# Fitting a nanobody to a phage connector protein

How can a binder cover oily side chains while also satisfying charged groups that would otherwise face water? This site on the phage gp6-like head-tail connector protein from Comamonadaceae poses that problem, mixing methionine, isoleucine and aromatic rings with arginine and aspartate. Every structure and binding effect described here, however believable, is computed rather than measured.

Target sequence: MTIISIEEARHHLRVEPDYPAEQVLPYLEGAESLAQRYLNRRVFATQAELDVARQSMVASLQTAAEARDDALEAARQVADCVAREMLTKQAHAIYADAVAEQRRVARGMVIEPHVRNGILLILGHLDENRETVARGISVADLPMGAIYFLRPSRVDWGI

Starting nanobody (VHH): EVQLVESGGGLVQAGGSLRLSCAASGFTYPIIFSYWYRQAPGKEREWVAAISSSGGTLYADSVKGRFTISRDNSKNTVYLQMNSLKPEDTAVYYCNVDALRDDGLILDYWGQGTQVTVSS

The predicted pose of the binder on its target:
């Protein structure tokens, strides 16, 4: 599910209203993901969606902790010490990622026009640079025009 | 003990030039974006210029063509070359950077600022 409608994405890219969704959606989803990573926040289309996500935080963290504990127990059963250490580190890394996601939800926001503009600029950039997208793109590669729009809404999680 | 230290500010005549430096120390995570902001007395802090780790730059309209942001990765330092200075450029100039932590969160750091005064 996208924050920005695929119809709006098509319009921004100046393609036909019936342009294949599979040619747009991966880039739109990528643009939304990169924007949220830069913001340190999840972005929601509505207040109701934000409220539900916040209400679900404790359950989501509990589920992640249980998955971590199960993976750690499985790792303890591995005889090879190198493999055991790698599986232990993996279990902790996956849990840390889940915690980071819930921190973004806690500081989440409902979409605003400047964030919408930032996402659409990223979308246009990804569309123009399809070869780069195939190789992978990080927050560090975002176009500075998008950063200008997104920066005012960005949160820092702790210094 | 992460630190950002601005230097290079001072008093200069209109039409003159200054070069500001921002030296970063103590960072254990990569700096991915660097920014200059300024704040004149009685005004809100405003963005001036930005540079990404890949070298992309962007400037506020009020300084475009006169100011140049650059970086020296070997010294972990960001520069602002300010040419054709005007009295309205008088402000405290702040360095600001984004660092990307291993878990994907972006940490925001600010320097203490350096005064630039442009006299007519």
């Amino acid at each position: 599910m996208t924050i920005i409608s695929i119809e709006e994405a098509r319009h921004h890219l100046r393609v036909e209203p019936d342009y294949p969704a599979e040619q747009v959606l991966p880039y739109l989803e990528g643009a939304e993901s990169l924007a949220q990573r830069y913001l340190n926040r999840r972005v929601f289309a509505t207040q109701a969606e934000l409220d539900v996500a916040r209400q679900s935080m404790v359950a989501s963290l509990q589920t992640a902790a249980e998955a971590r504990d199960d993976a750690l127990e499985a790792a303890r059963q591995v005889a090879d010490c190198v493999a055991r250490e790698m599986l232990t580190k993996q279990a902790h890394a996956i849990y840390a990622d889940a915690v980071a996601e819930q921190r973004r939800v806690a500081r989440g926001m409902v979409i605003e026009p400047h964030v919408r503009n930032g996402i659409l600029l990223i979308l246009g950039h990804l569309d123009e640079n399809r070869e780069t997208v195939a190789r992978g793109i990080s927050v560090a590669d975002l176009p500075m025009g998008a950063i200008y729009f997104l920066r005012p809404s960005r949160v820092d999680w702790g210094i | 003990e992460v630190q950002l230290v601005e230097s290079g500010g001072g008093l200069v005549q209109a039409g003159g030039s200054l070069r500001l430096s921002c030296a970063a120390s103590g960072f254990t995570y990569p700096i991915i974006f660097s920014y200059w902001y300024r704040q004149a007395p009685g005004k809100e802090r405003e963005w001036v210029a930005a540079i990404s780790s890949s070298g992309g730059t962007l400037y506020a309209d009020s300084v475009k063509g006169r100011f140049t942001i650059s970086r020296d990765n070997s010294k972990n330092t960001v520069y602002l070359q300010m040419n054709s200075l005007k009295p309205e450029d008088t402000a405290v100039y702040y360095c600001n950077v984004d660092a990307l932590r291993d878990d994907g969160l972006i940490l925001d750091y600010w320097g203490q600022g350096t005064q630039v005064t442009v006299s007519s």

Numbering runs sequentially along each chain, without an antibody scheme. Each round mutates the incumbent, the best nanobody so far, in its binding loops (CDRs). Target residues are labelled as such.

## Round 1: Leu58 to His, Asp98 to Glu

What comes of a polar ring in CDR2 and a longer acid in CDR3?

Prediction: The pair is expected to enhance affinity and is carried forward. His58 rests against target Met144 and Tyr148, as leucine does. Glu98 keeps the salt bridges to target Arg151 and Arg154, adding packing and a hydrogen bond with target Tyr38, while the Ile106 backbone gains a hydrogen bond to target Arg154. Glutamate's reach may help, but neither mutation is tested alone.

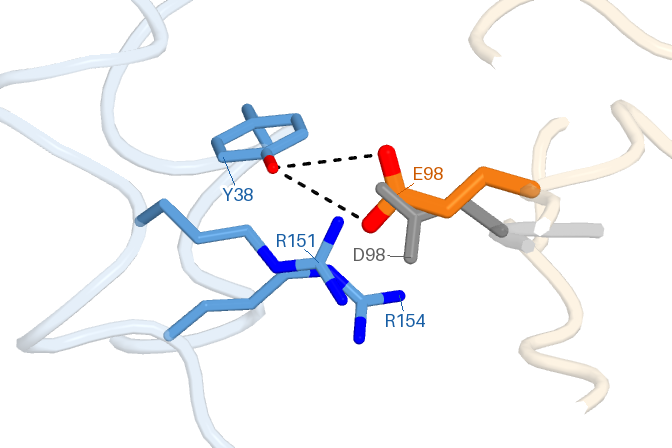
Asp98 to Glu, with the old side chain gray, the new one orange, and target Tyr38, Arg151 and Arg154 blue. Each close-up shows one of several predicted models, with close polar atoms joined by dashes; the description keeps to bonds found in a majority of the models.

## Round 2: Leu107 to Pro

How does proline affect CDR3?

Prediction: It is expected to enhance affinity, and it joins the incumbent. Leu107 has no lasting target contact and Pro107 only grazes target Asp156, so contacts explain little. Proline restricts the backbone and may favor the loop's bound shape.

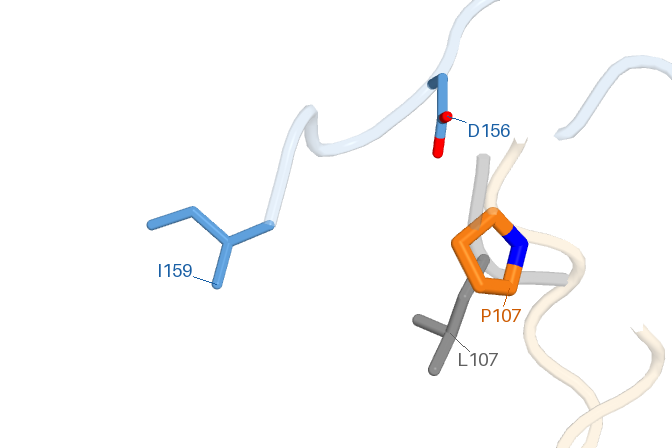
Leu107 to Pro, with target Asp156 and Ile159.

## Round 3: Ile106 to Leu, Asp108 to Trp

What if CDR3 shifts a methyl branch and trades an acid for an aromatic?

Prediction: These mutations are expected to reduce affinity sharply and are dropped. Ile106 nestles against target Tyr38, Val139 and Arg154, while Asp108 pairs with target Arg151 despite sitting near the negative target Asp156. The variant cannot be reliably placed, leaving lost charge and added bulk as possible causes.

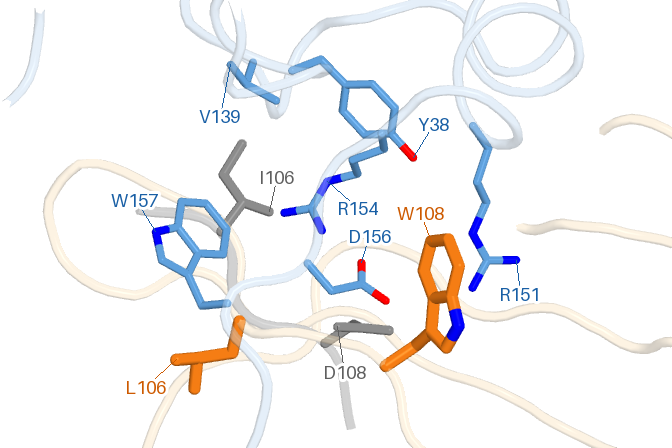
Ile106 to Leu and Asp108 to Trp, with target Tyr38, Val139, Arg151 and Asp156.

## Round 4: Tyr35 to Leu, Ile106 to Trp

What follows when CDR1 loses an aromatic and CDR3 gains one?

Prediction: Affinity is expected to be greatly reduced, so the incumbent stands. Tyr35 hydrogen-bonds to target Tyr38 and Arg151 and leans on target Ile147. Leucine lacks its ring and hydroxyl, and Trp106 may crowd the interface, but no dependable bound structure emerges to show either effect.

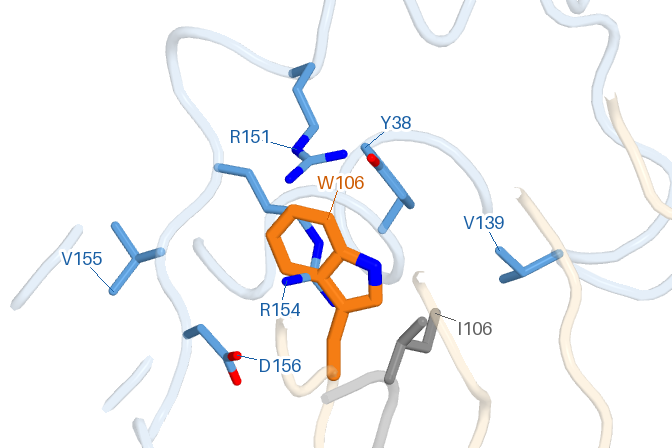
Ile106 to Trp, overlaid on the earlier design's pose, with target Tyr38, Val139 and Arg154.

## Round 5: Ile32 to Arg, Ser52 to Ala, Leu105 to Gly

How does a charge in CDR1 combine with smaller residues in CDR2 and CDR3?

Prediction: The combination is expected to reduce affinity steeply and is discarded. In the incumbent, Ile32 meets target Ala140, Ser52 meets target Met144, and Leu105 has no stable partner. Arginine may suit that nonpolar surface poorly, though the variant's placement is uncertain and the mutations cannot be separated.

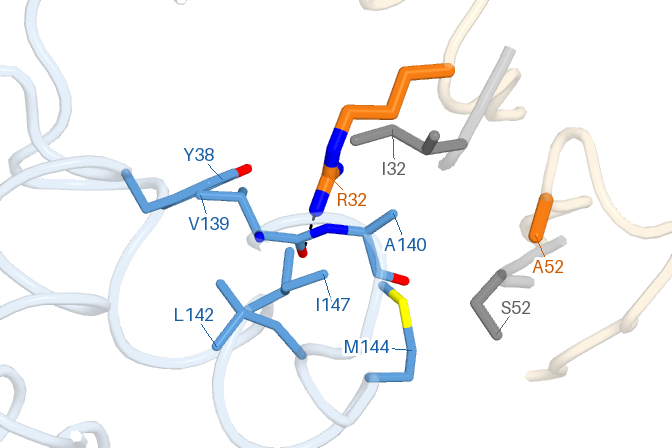
Ile32 to Arg and Ser52 to Ala, with target Ala140 and Met144.

## Round 6: Phe33 to Tyr

What does an added hydroxyl do in CDR1?

Prediction: It is expected to reduce affinity greatly, so Phe33 stays. Phenylalanine sits among target Tyr38, Val139, Ala140, Met144 and Ile147. Tyrosine hydrogen-bonds to the target Val139 backbone but loses packing against that residue and target Ala140, and framework Trp47 parts from target Arg151. The new bond probably cannot repay burying a polar group in this hydrophobic pocket.

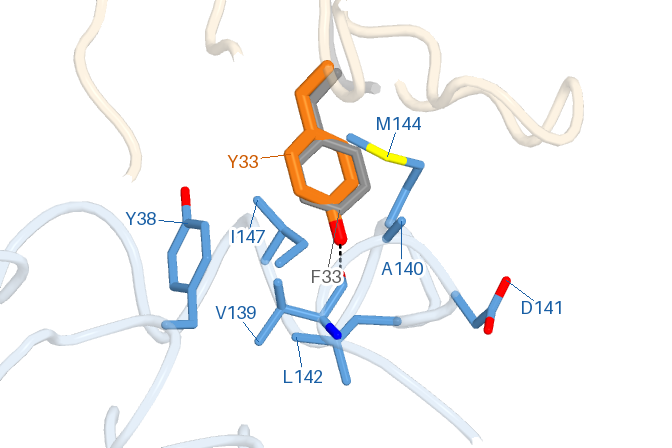
Phe33 to Tyr, with target Tyr38, Val139, Ala140, Met144 and Ile147.

## Round 7: Ile51 to Ala, Pro107 to Gly

What does trimming side chains in CDR2 and CDR3 bring?

Prediction: A large reduction in affinity is expected, and neither mutation is kept. Ile51 and Pro107 only brush the target; Ala51 has no settled contact, and Gly107 skims target Arg154. CDR3 gains contacts with target Asn40, but Tyr35 loses its packing against target Ile147, as does Ser52 against target Met144. Looser loops could explain this rearrangement.

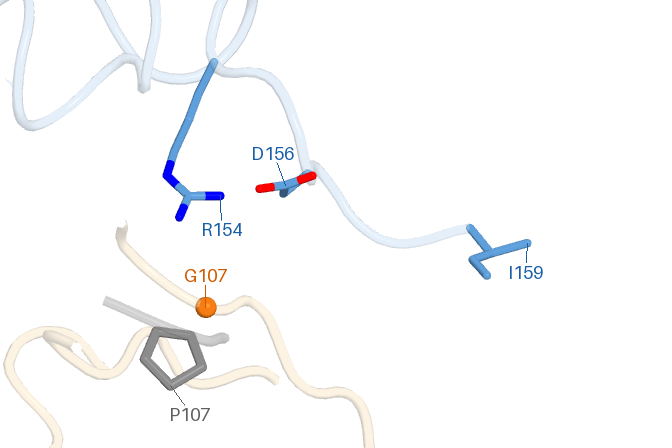
Pro107 to Gly, with target Arg154, Asp156 and Ile159.

## Round 8: Ile106 to Trp

How does this CDR3 tryptophan fare alone?

Prediction: It is expected to reduce affinity severely, and Ile106 remains. Isoleucine fits against target Tyr38, Val139 and Arg154, whereas the variant finds no convincing placement, perhaps because the rigid indole is too large. This mutation could account for round 4, leaving the effect of Leu35 unknown.

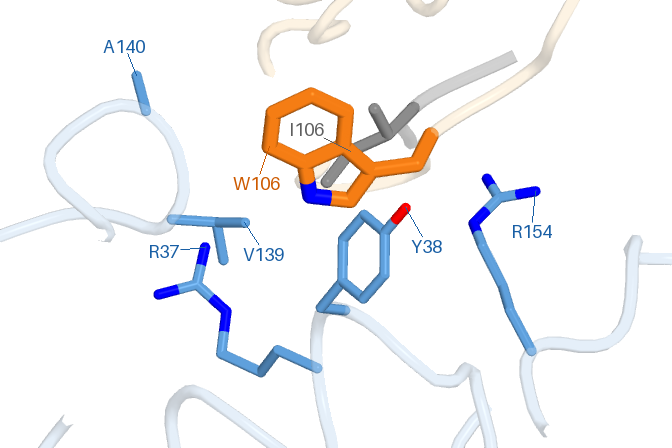
Ile106 to Trp, with target Tyr38, Val139 and Arg154.

## Round 9: Phe33 to Trp, Ser52 to Leu

What happens with more bulk in CDR1 and CDR2?

Prediction: Together, the mutations are expected to reduce affinity sharply, leaving the incumbent unchanged. Phe33 and Ser52 both lie against target Met144, so larger replacements may compete for space. The modelled complex is too uncertain to confirm this.

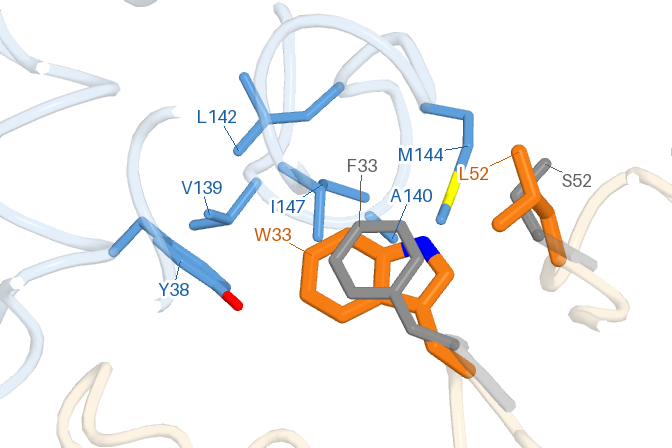
Phe33 to Trp and Ser52 to Leu, with target Tyr38, Met144 and Ile147.

## Round 10: Tyr35 to Phe, Leu105 to Ser

What if CDR1 sheds a hydroxyl and CDR3 acquires one?

Prediction: Enhanced affinity is expected, making this the incumbent. Phe35 gives up hydrogen bonds to target Tyr38 and Arg151 but still packs against target Ile147 and Arg151, suggesting the hydroxyl is dispensable. Ser105, unlike leucine, settles against target Trp157. Ile106 also reaches that tryptophan while leaving target Tyr38, and Asp108 gains a salt bridge to target Arg154. Either mutation could supply the benefit.

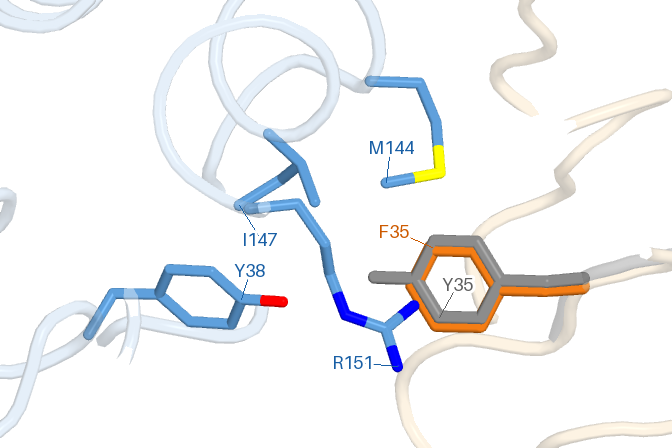
Tyr35 to Phe, with target Tyr38, Ile147 and Arg151.

## Round 11: Gly56 to Ser, Thr57 to Tyr, Asp108 to Thr

How do larger CDR2 residues combine with removing a CDR3 charge?

Prediction: This set is expected to enhance affinity and is adopted. Where glycine only grazes target Met144, Ser56 hydrogen-bonds to its backbone; position 57 remains peripheral. Trp47 and Ala50 gain packing against that methionine as Ser52 recedes. Thr108 exchanges salt bridges with target Arg151 and Arg154 for hydrogen bonds to target Arg154 and Asp156. Relieving repulsion from that aspartate may contribute, though no mutation is isolated.

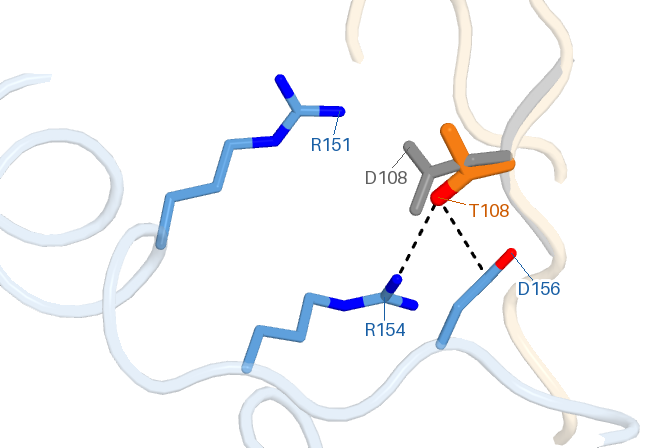
Asp108 to Thr, with target Arg151, Arg154 and Asp156.

## Round 12: Phe33 to Pro, Phe35 to Trp

What results from replacing these CDR1 phenylalanines together?

Prediction: Doing so is expected to reduce affinity greatly, so both stay. Phe33 fills the hydrophobic pocket, and Phe35 covers target Ile147 and Arg151. Proline may leave a cavity and tryptophan may crowd its neighbors, but the variant has no trustworthy binding geometry.

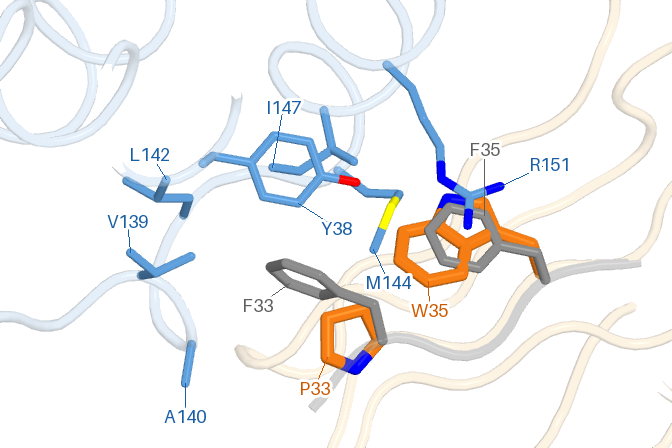
Phe33 to Pro and Phe35 to Trp, overlaid on the earlier design's pose, with target Tyr38, Met144, Ile147 and Arg151.

## Round 13: Phe35 to Gln

How does an amide compare with this CDR1 ring?

Prediction: Glutamine is expected to reduce affinity steeply and is rejected. It still touches target Arg151 and adds a hydrogen bond there, but loses target Ile147. Phe33 also loses target Ala140, and Trp47 loses target Met144 and Ile147. A ring like that of phenylalanine or tyrosine seems to support the surrounding packing.

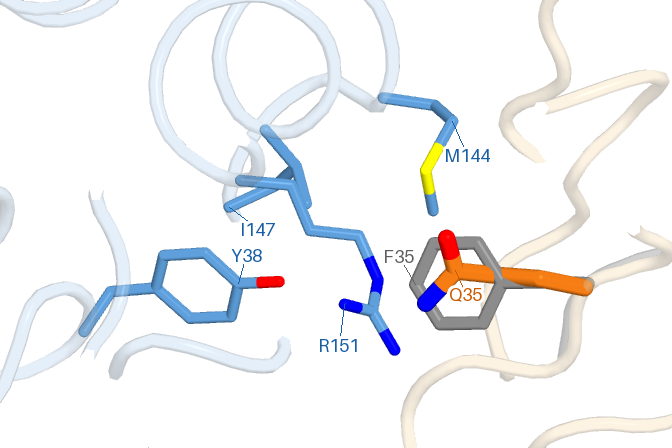
Phe35 to Gln, with target Met144, Ile147 and Arg151.

## Round 14: Ile106 to Met

What does an unbranched chain do here in CDR3?

Prediction: Affinity is expected to stay about the same, and the incumbent keeps Ile106. Methionine preserves the contact with target Val139 and the backbone hydrogen bond to target Arg154, adding target Tyr38 and Trp157. Elsewhere, Glu98 gains packing against target Arg154, while Trp47 loses target Ile147. These shifts may cancel.

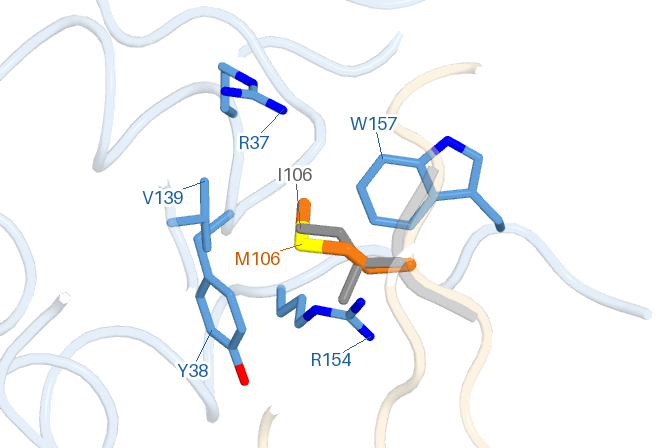
Ile106 to Met, with target Tyr38, Val139, Arg154 and Trp157.

## Round 15: Ser52 to Gly, Glu98 to Gln

What if CDR2 loses a side chain and a CDR3 acid becomes an amide?

Prediction: The pair is expected to reduce affinity greatly and is set aside. Ser52 only skims target Ala140 and Met144, whereas Glu98 forms salt bridges with target Arg151 and Arg154. Lost charge is a plausible cause, but the variant's position is unresolved and glycine may also loosen CDR2.

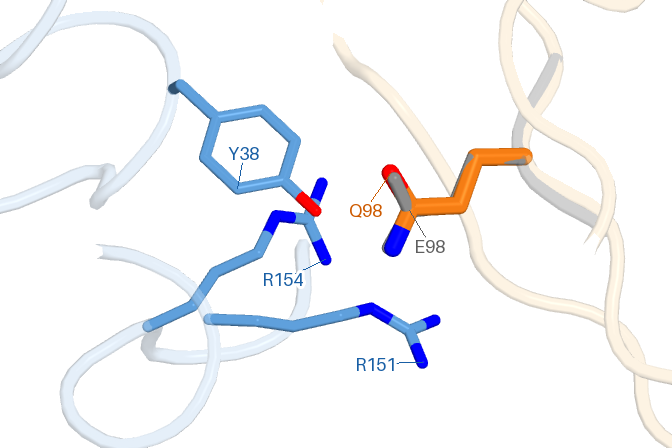
Glu98 to Gln, overlaid on the earlier design's pose, with target Tyr38, Arg151 and Arg154.

## What does this target want from a binder?

The best design carries the mutations of rounds 1, 2, 10 and 11, which together are expected to enhance affinity greatly over the start. Its interface is predicted with confidence.

Best sequence: EVQLVESGGGLVQAGGSLRLSCAASGFTYPIIFSFWYRQAPGKEREWVAAISSSGSYHYADSVKGRFTISRDNSKNTVYLQMNSLKPEDTAVYYCNVEALRDDGSIPTYWGQGTQVTVSS

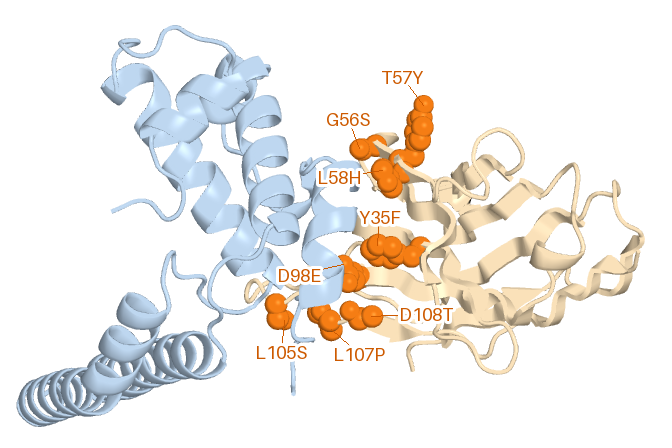
The whole final complex, with the target pale blue, the nanobody pale orange and side chains that differ from the start as orange spheres.

The predictions favor a hydrophobic center: Phe33 among target Tyr38, Val139, Ala140, Met144 and Ile147, with Phe35 and Trp47 extending the packing. They also favor an acid, Glu98, facing target Arg151 and Arg154, supported by hydrogen bonds from Tyr37 and Asn96 to target Arg151.

Around that center, they favor proline at 107 and isoleucine or methionine at 106. Small neutral polar residues at 56, 105 and 108 also feature, though each arrives with other mutations. The clearest things to avoid are a hydroxyl on the ring at 33, glutamine at 35 and tryptophan at 106. At the center, a new hydrogen bond is not predicted to make up for lost packing.